# Side-chain swaps in a nanobody against a GYD domain protein

The target is a GYD domain superfamily protein from unclassified Chloroflexota, possibly a single domain of it.

Target sequence: MAIYILLGTLTDEGAENLRVNPDWIGELNRDLEVMGVKMLSQYAVLGPYDIVSLIEAPDNKSVIRVSTELTLRGSLKITTLPAMPIEEYLATLR

Starting nanobody, numbered sequentially along the chain: EVQLVESGGGLVQAGGSLRLSCAASGFTVSRYSLYWYRQAPGKEREWVAAILSDGYINYADSVKGRFTISRDNSKNTVYLQMNSLKPEDTAVYYCNVKGPFGGGSSLNYWGQGTQVTVSS

Predicted complex (target, then binder):
């Protein structure tokens, strides 16, 4: 299992869909678990992105599946950052 | 217009088998993720199985090993083969696809459901 950060931007339709049905995010998060990924945390943010999600996934294929599904639904555009805990990164330097 | 029509439900004895069908129109099943849910009287609707657009398949723990989801692209239909049925499998089974399609505002499309009753 590996850590990924999903930087999400709401499309115009995604923002409208969220306003009409706020529970949509919860439904999406449950669907991510169906896709074999685990939601660790999620934040509404300010700035160039709207929603930031920290997930745990077994491989890049699983994360691509999530990104493809979100693209097909048309509500979010996703930029993906593979990540690791900072202590893990520091261990590679020793 | 997106439509989903479930069929194949019925009454069956415990240990028996049924095959449910979800015939789709208004979209191509091979391009979207389709889901089976079920709802027993007085209970919340629960997820049962999924076949995703890339062919990934997953099941709820309660049905794993007994149910098989499949897709026939030439018939634009998704199936749920249900084996070793138990009385607790008694429910209305629903097919679901999530949109939008072509940028529409609808996020979920549901069929009318098909009743499955498993007698002990």
């Amino acid at each position: 299992m590996a850590i990924y950060i999903l930087l999400g931007t709401l499309t115009d339709e995604g923002a409208e869909n969220l306003r009409v049905n706020p529970d949509w995010i919860g439904e999406l998060n449950r669907d991510l678990e169906v896709m074999g990924v685990k939601m660790l945390s999620q934040y509404a943010v300010l700035g160039p992105y709207d929603i930031v999600s920290l997930i745990e996934a077994p491989d890049n294929k699983s994360v691509i599946r999530v990104s493809t599904e979100l693209t097909l639904r048309g509500s979010l555009k996703i930029t993906t950052l593979p990540a690791m805990p900072i202590e893990e990164y520091l261990a590679t330097l020793r | 217009e997106v439509q989903l029509v479930e069929s194949g439900g019925g009454l069956v004895q415990a240990g028996g088998s049924l095959r449910l069908s979800c015939a789709a129109s208004g979209f191509t099943v091979s391009r979207y993720s389709l889901y089976w849910y079920r709802q027993a009287p007085g209970k919340e609707r629960e997820w049962v199985a999924a076949i995703l657009s890339d062919g990934y398949i997953n099941y709820a723990d309660s049905v794993k090993g007994r149910f098989t989801i499949s897709r026939d692209n030439s018939k634009n239909t998704v199936y749920l083969q249900m084996n070793s049925l138990k009385p607790e499998d008694t429910a209305v089974y629903y097919c679901n696809v999530k949109g939008p399609f072509g940028g529409g505002s609808s996020l979920n499309y549901w069929g009318q459901g098909t009743q499955v009753t498993v007698s002990s």

All structures and outcomes here are computed predictions, and none has been tested experimentally.

## 1. S33K/D54W/N58K/K98R

Carrying S33K/D54W/N58K/K98R, the binder is predicted to be severely impaired in binding relative to the starting design. Originally, binder S33 and N58 hydrogen-bond to target E69 and the V34 backbone, while binder D54 and K98 form salt bridges with target R65 and D31, respectively. The candidate cannot be placed reliably on the target. Larger side chains may disrupt these polar pairings, but no single swap can be blamed.

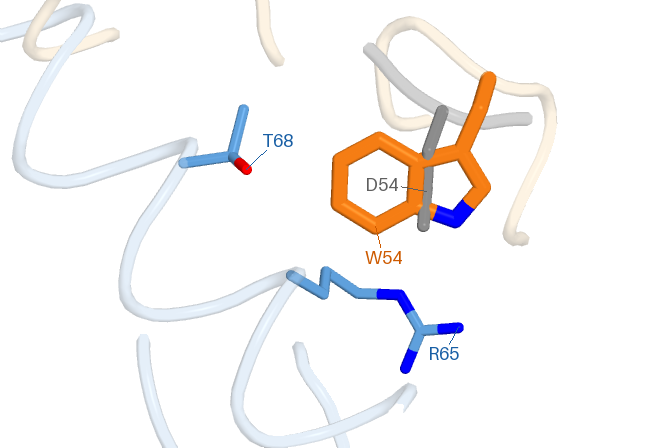
D54W near target R65 and T68, with the variant laid onto the earlier pose, the old side chain gray, the new one orange and target residues blue. Here and below, any dashes link polar atoms that lie close in one sampled model; a bond that most other predictions lack is treated as absent in the text.

## 2. L107D

The modelled interaction between the target and the L107D variant is essentially unaffected. Neither leucine nor aspartate makes a lasting target contact from this CDR3 position, so the added charge apparently has no partner. The starting design is retained.

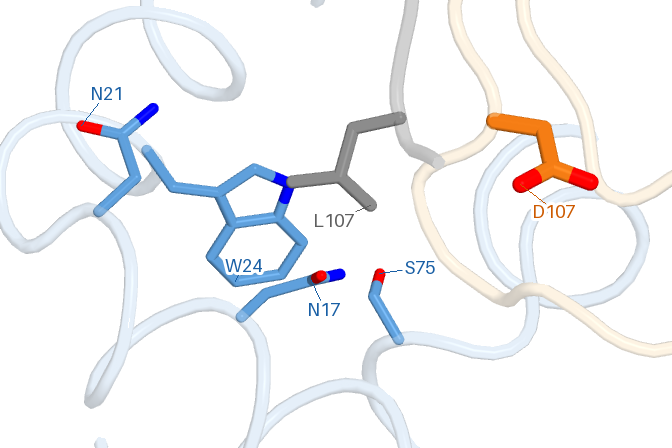
L107D with target N17, N21, W24 and S75.

## 3. Y35Q

Provided Y35Q is present, the binder's hold on the target is expected to loosen greatly. Binder Y35, in CDR1, rests against target V34 and hydrogen-bonds to target R73. Glutamine yields no dependable pose and is dropped. It can form hydrogen bonds, but may lack the reach and bulk to replace the ring.

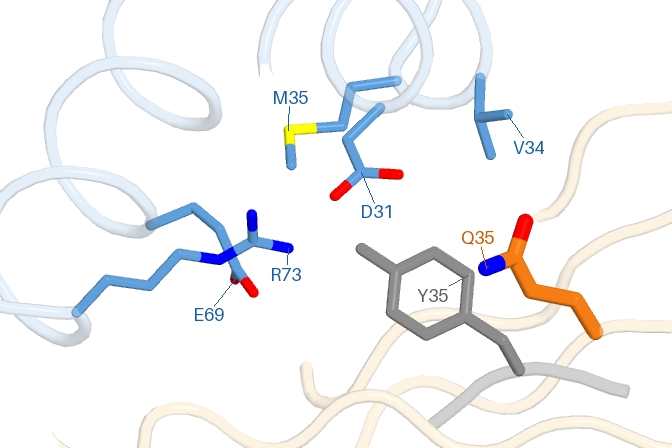
Y35Q with target D31, V34, M35, E69 and R73.

## 4. L52P/Y56F/G103Q/G104F

With L52P/Y56F/G103Q/G104F, predicted binding falls far below that of the best design so far. Binder L52 and Y56, in CDR2, both lie against target M35 and R65. In CDR3, G103 has no persistent contact and G104 only grazes target E13. The candidate's position is uncertain. Proline could distort CDR2 and replacing glycines could restrict CDR3, but these effects cannot be separated.

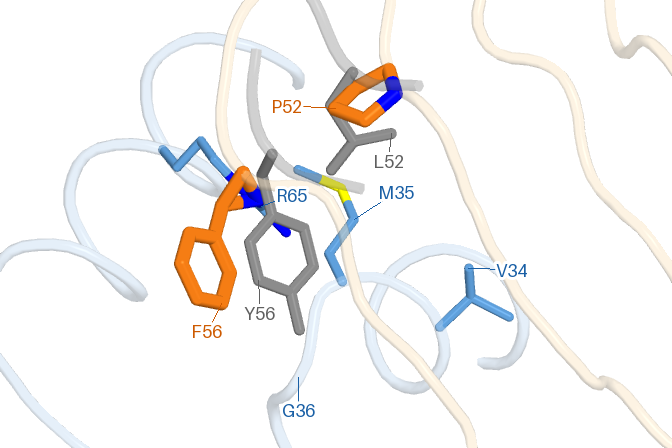
Y56F and L52P with target V34, M35, G36 and R65.

## 5. G99R

The interaction between the target and the G99R variant is computed to stay about the same. Like glycine, arginine at this CDR3 position finds no regular partner on the target. The swap is not kept.

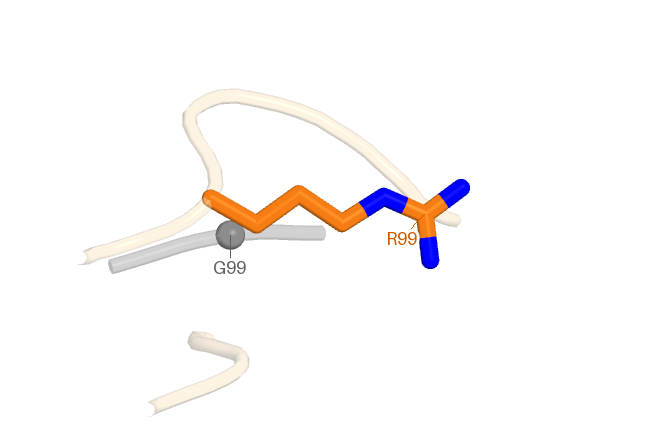
G99R, with the old binder laid onto the new pose and no target residue close enough to draw.

## 6. Y35N

Once Y35N is present, the binder's predicted hold loosens sharply. Tyrosine's contacts with target V34 and R73 are again given up, and no credible pose emerges. Asparagine is shorter still than glutamine, suggesting that a neutral amide is too small here. The starting design stands.

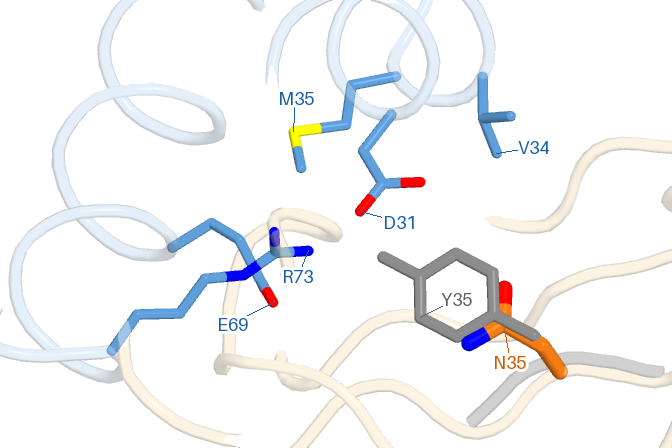
Y35N laid onto the earlier pose, with target D31, V34, M35, E69 and R73.

## 7. S105A

Carrying S105A, the binder is largely unchanged in predicted binding. In CDR3, serine brushes target N17, whereas alanine rests against target V20. This small nonpolar contact seems to add little, and the swap is set aside.

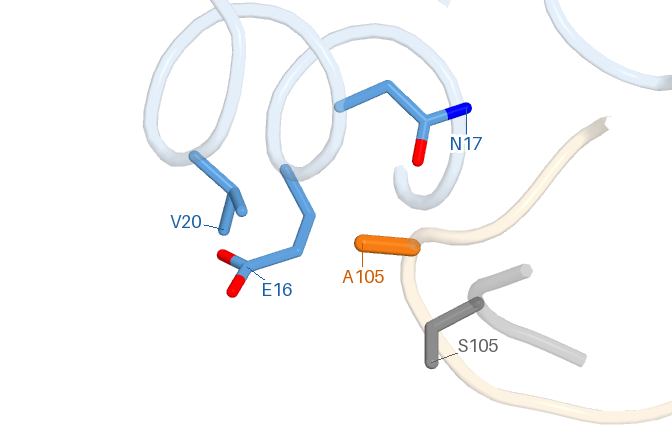
S105A with target E16, N17 and V20.

## 8. G99A

The modelled interaction between the target and the G99A variant benefits, making it the best design so far. Neither residue touches the target consistently, so contacts do not explain the gain. A methyl group might steady CDR3, although arginine, which also restricts the backbone, gave no such benefit.

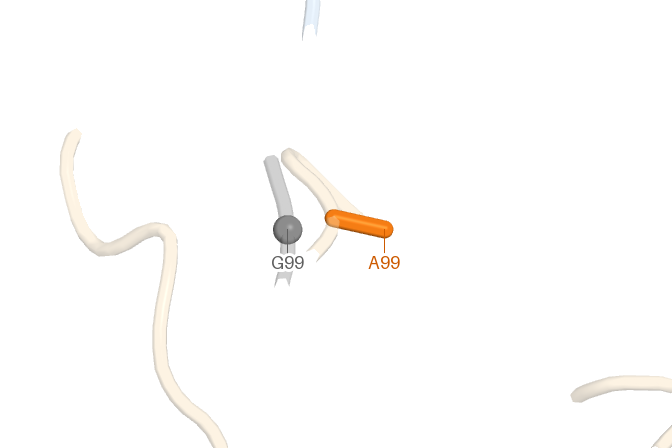
G99A, with no target residue close enough to draw.

## 9. S53R

With S53R added to the G99A design, the binder's grip is expected to hold roughly steady. Binder S53, in CDR2, hydrogen-bonds to target E69 through both backbone and side chain. Arginine instead lies against target L72. The exchange appears about even, and serine stays.

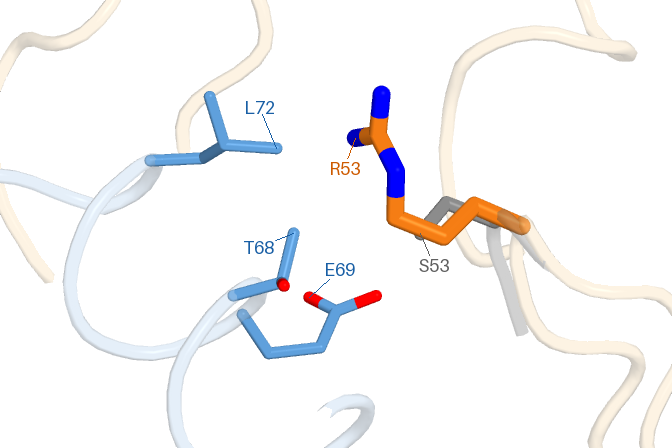
S53R with target T68, E69 and L72.

## 10. P100R

Carrying P100R, the binder is improved in predicted binding over the best design so far. Proline in CDR3 simply leans on target R73. Arginine keeps that contact, reaches target E13, and hydrogen-bonds to the R73 backbone. Its own backbone also bonds to that of target L72, which binder A99 now touches.

Proline lacks a backbone NH, so replacing it may help as much as the long, polar side chain does. P100R is carried forward.

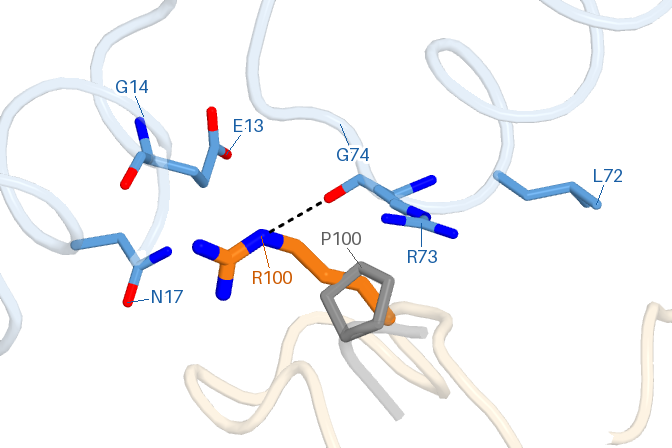
P100R with target E13, G14, N17, L72, R73 and G74.

## 11. L52F

The interaction between the target and the L52F variant is predicted to benefit. Leucine contacts target M35 and R65, and phenylalanine extends this to V34 and E69. Binder D54 also gains contact with target K61, while binder S53 loses its hydrogen bonding to E69 and binder R100 its packing against R73.

The broader ring probably covers enough of this partly nonpolar helical surface to outweigh those losses. L52F joins G99A/P100R.

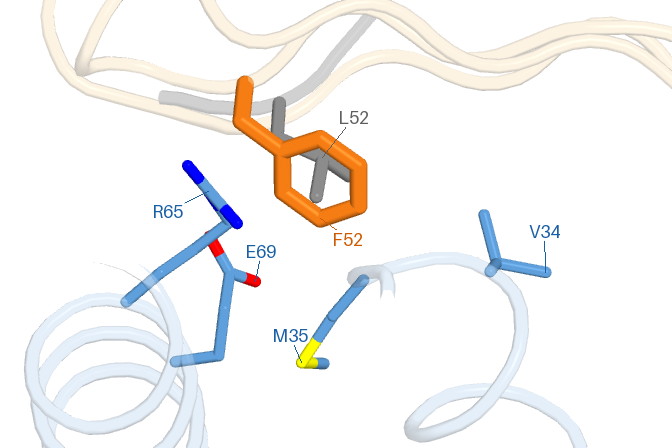
L52F with target V34, M35, R65 and E69.

## 12. D54Q

Provided D54Q is present, the binder's hold is expected to loosen dramatically. Aspartate in CDR2 lies against target K61 and R65 and forms a salt bridge with R65. Glutamine instead hydrogen-bonds to the R65 backbone and touches R65 and T68.

The binder shifts, so that its Y32, F52 and Y56 lose contact with target L72, R65 and G36, respectively. New contacts from binder L107 to target W24 and binder N108 to target E27 do not compensate. The negative charge likely anchors CDR2, and aspartate is retained.

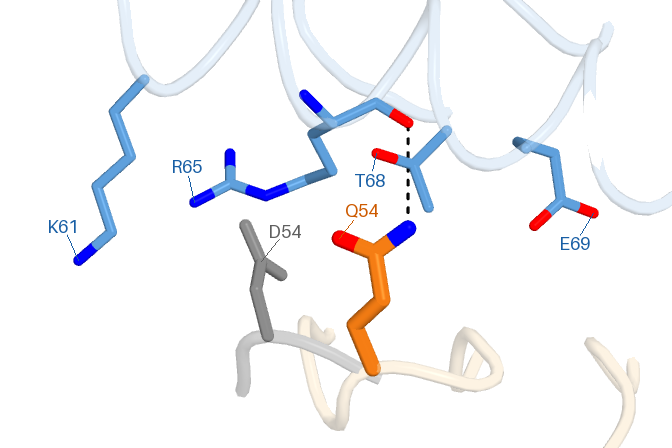
D54Q with target K61, R65, T68 and E69.

## 13. Y35R/S53T/S105R/L107D

Carrying Y35R/S53T/S105R/L107D, the binder is predicted to bind better, and this candidate becomes the best design so far. Binder R35 trades tyrosine's hydrogen bond to target R73 for salt bridges with target D31 and E69, offering length and charge that the amides lacked. Binder K98 switches its salt bridge from target D31 to E27.

Binder R105 pairs with target E16, where serine had no stable contact. Binder L107 by now rests on target R73, and aspartate keeps that contact while adding a salt bridge to it and hydrogen bonds to target N17, W24 and S75. Binder T53, much like serine, only skims the surface around target T68.

Charge matching plausibly explains the gain, but no swap is isolated. L107D made no difference in the starting design, so any benefit from it probably depends on the other changes.

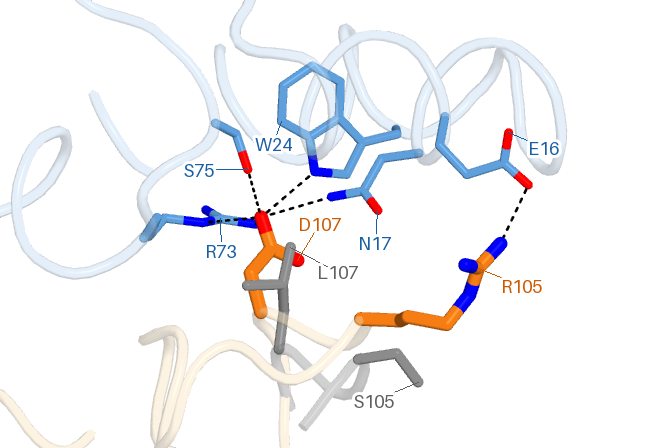
L107D and S105R with target E16, N17, W24, R73 and S75.

## 14. S33T/Y56S/R100Y/D107N

The computed interaction between the target and the S33T/Y56S/R100Y/D107N variant suffers heavily. Beforehand, binder S33 bonds to target E69, Y56 covers target M35, G36 and R65, and R100 and D107 both engage target R73 and S75. The candidate has no trustworthy pose and is discarded. Losing an aromatic ring in CDR2 and charges in CDR3 could each contribute.

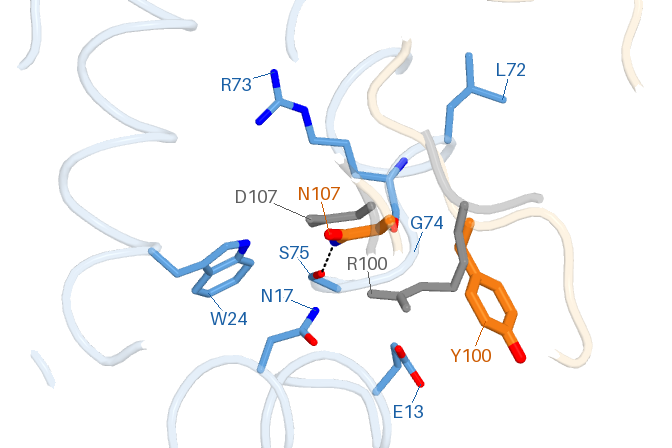
R100Y and D107N with target E13, N17, W24, L72, R73, G74 and S75.

## 15. K98Q

With K98Q in place, the binder's predicted hold loosens. Lysine in CDR3 lies against target E27, D31 and R73, forming a salt bridge with E27 despite the like charge of R73 nearby. Glutamine touches and hydrogen-bonds to R73 alone.

Binder R100, R105 and D107 also lose their bonds to target S75, E16 and W24, respectively. Lysine's attraction to the acidic residues seems to outweigh the repulsion, and it is kept.

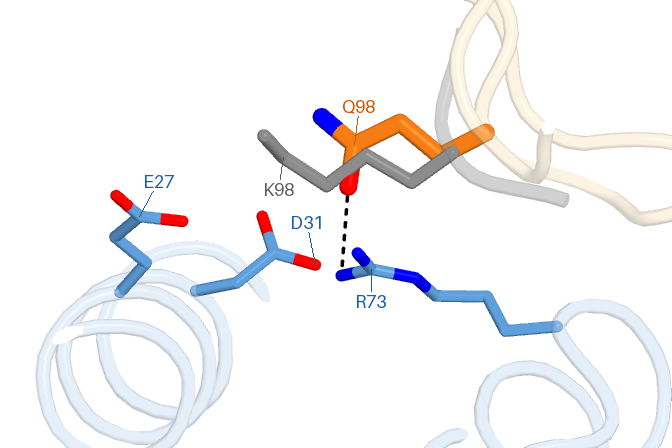
K98Q with target E27, D31 and R73.

## 16. K98H

Carrying K98H, the binder is predicted to be strongly impaired in binding. Histidine, shorter and mostly neutral, keeps only the contact with target R73 and loses the salt bridge to E27. Binder R35 now sits near the like-charged R73, and binder F52, A99 and R100 lose contact with target E69, L72 and E13, respectively.

New hydrogen bonds from binder S106 to target E13 and R73 do not make up the difference. Both replacements suggest that position 98 needs a long, positive side chain.

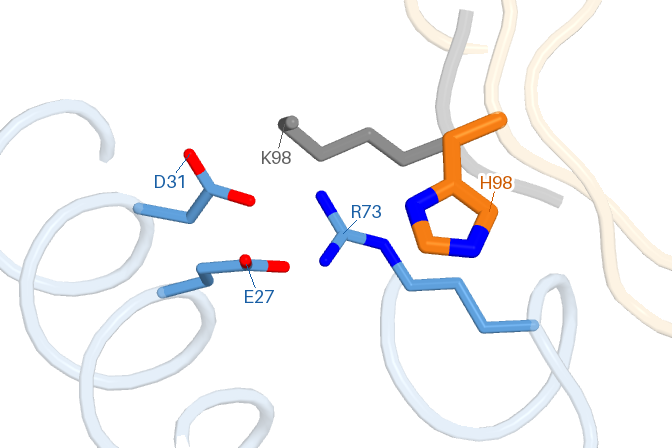
K98H with target E27, D31 and R73.

## Final design

The best design overall is candidate 13, which carries Y35R/L52F/S53T/G99A/P100R/S105R/L107D. Its interface is modelled with confidence, and it is predicted to bind far better than the starting design.

Final sequence: EVQLVESGGGLVQAGGSLRLSCAASGFTVSRYSLRWYRQAPGKEREWVAAIFTDGYINYADSVKGRFTISRDNSKNTVYLQMNSLKPEDTAVYYCNVKARFGGGRSDNYWGQGTQVTVSS

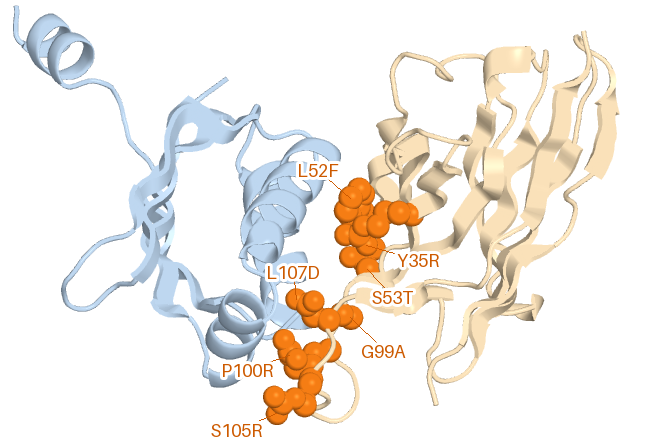
The final complex, with the target pale blue, the binder pale orange and side chains that differ from the start as orange spheres.

## What the target favors

The predictions favor aromatic cover for the patch around target V34, M35 and R65, supplied by binder F52, Y56 and framework W47. Beside it, binder 54 needs an acidic side chain for target R65, and binder 98 a long, basic one for target E27. Binder S33 and N58 provide hydrogen bonds to target E69 and the V34 backbone, though neither was varied alone.

In CDR3, the predictions also prefer alanine at 99 and arginine at 100, against target L72 and R73. Binder R35 facing target D31 and E69, R105 facing E16, and D107 facing R73 extend the charge matching, but are supported only as a group that includes T53.

The swaps to avoid are neutral amides at binder 35 and any that remove the charge at 54 or 98. Replacing several established contacts at once also fares poorly, and adding a charge that finds no partner brings no predicted gain.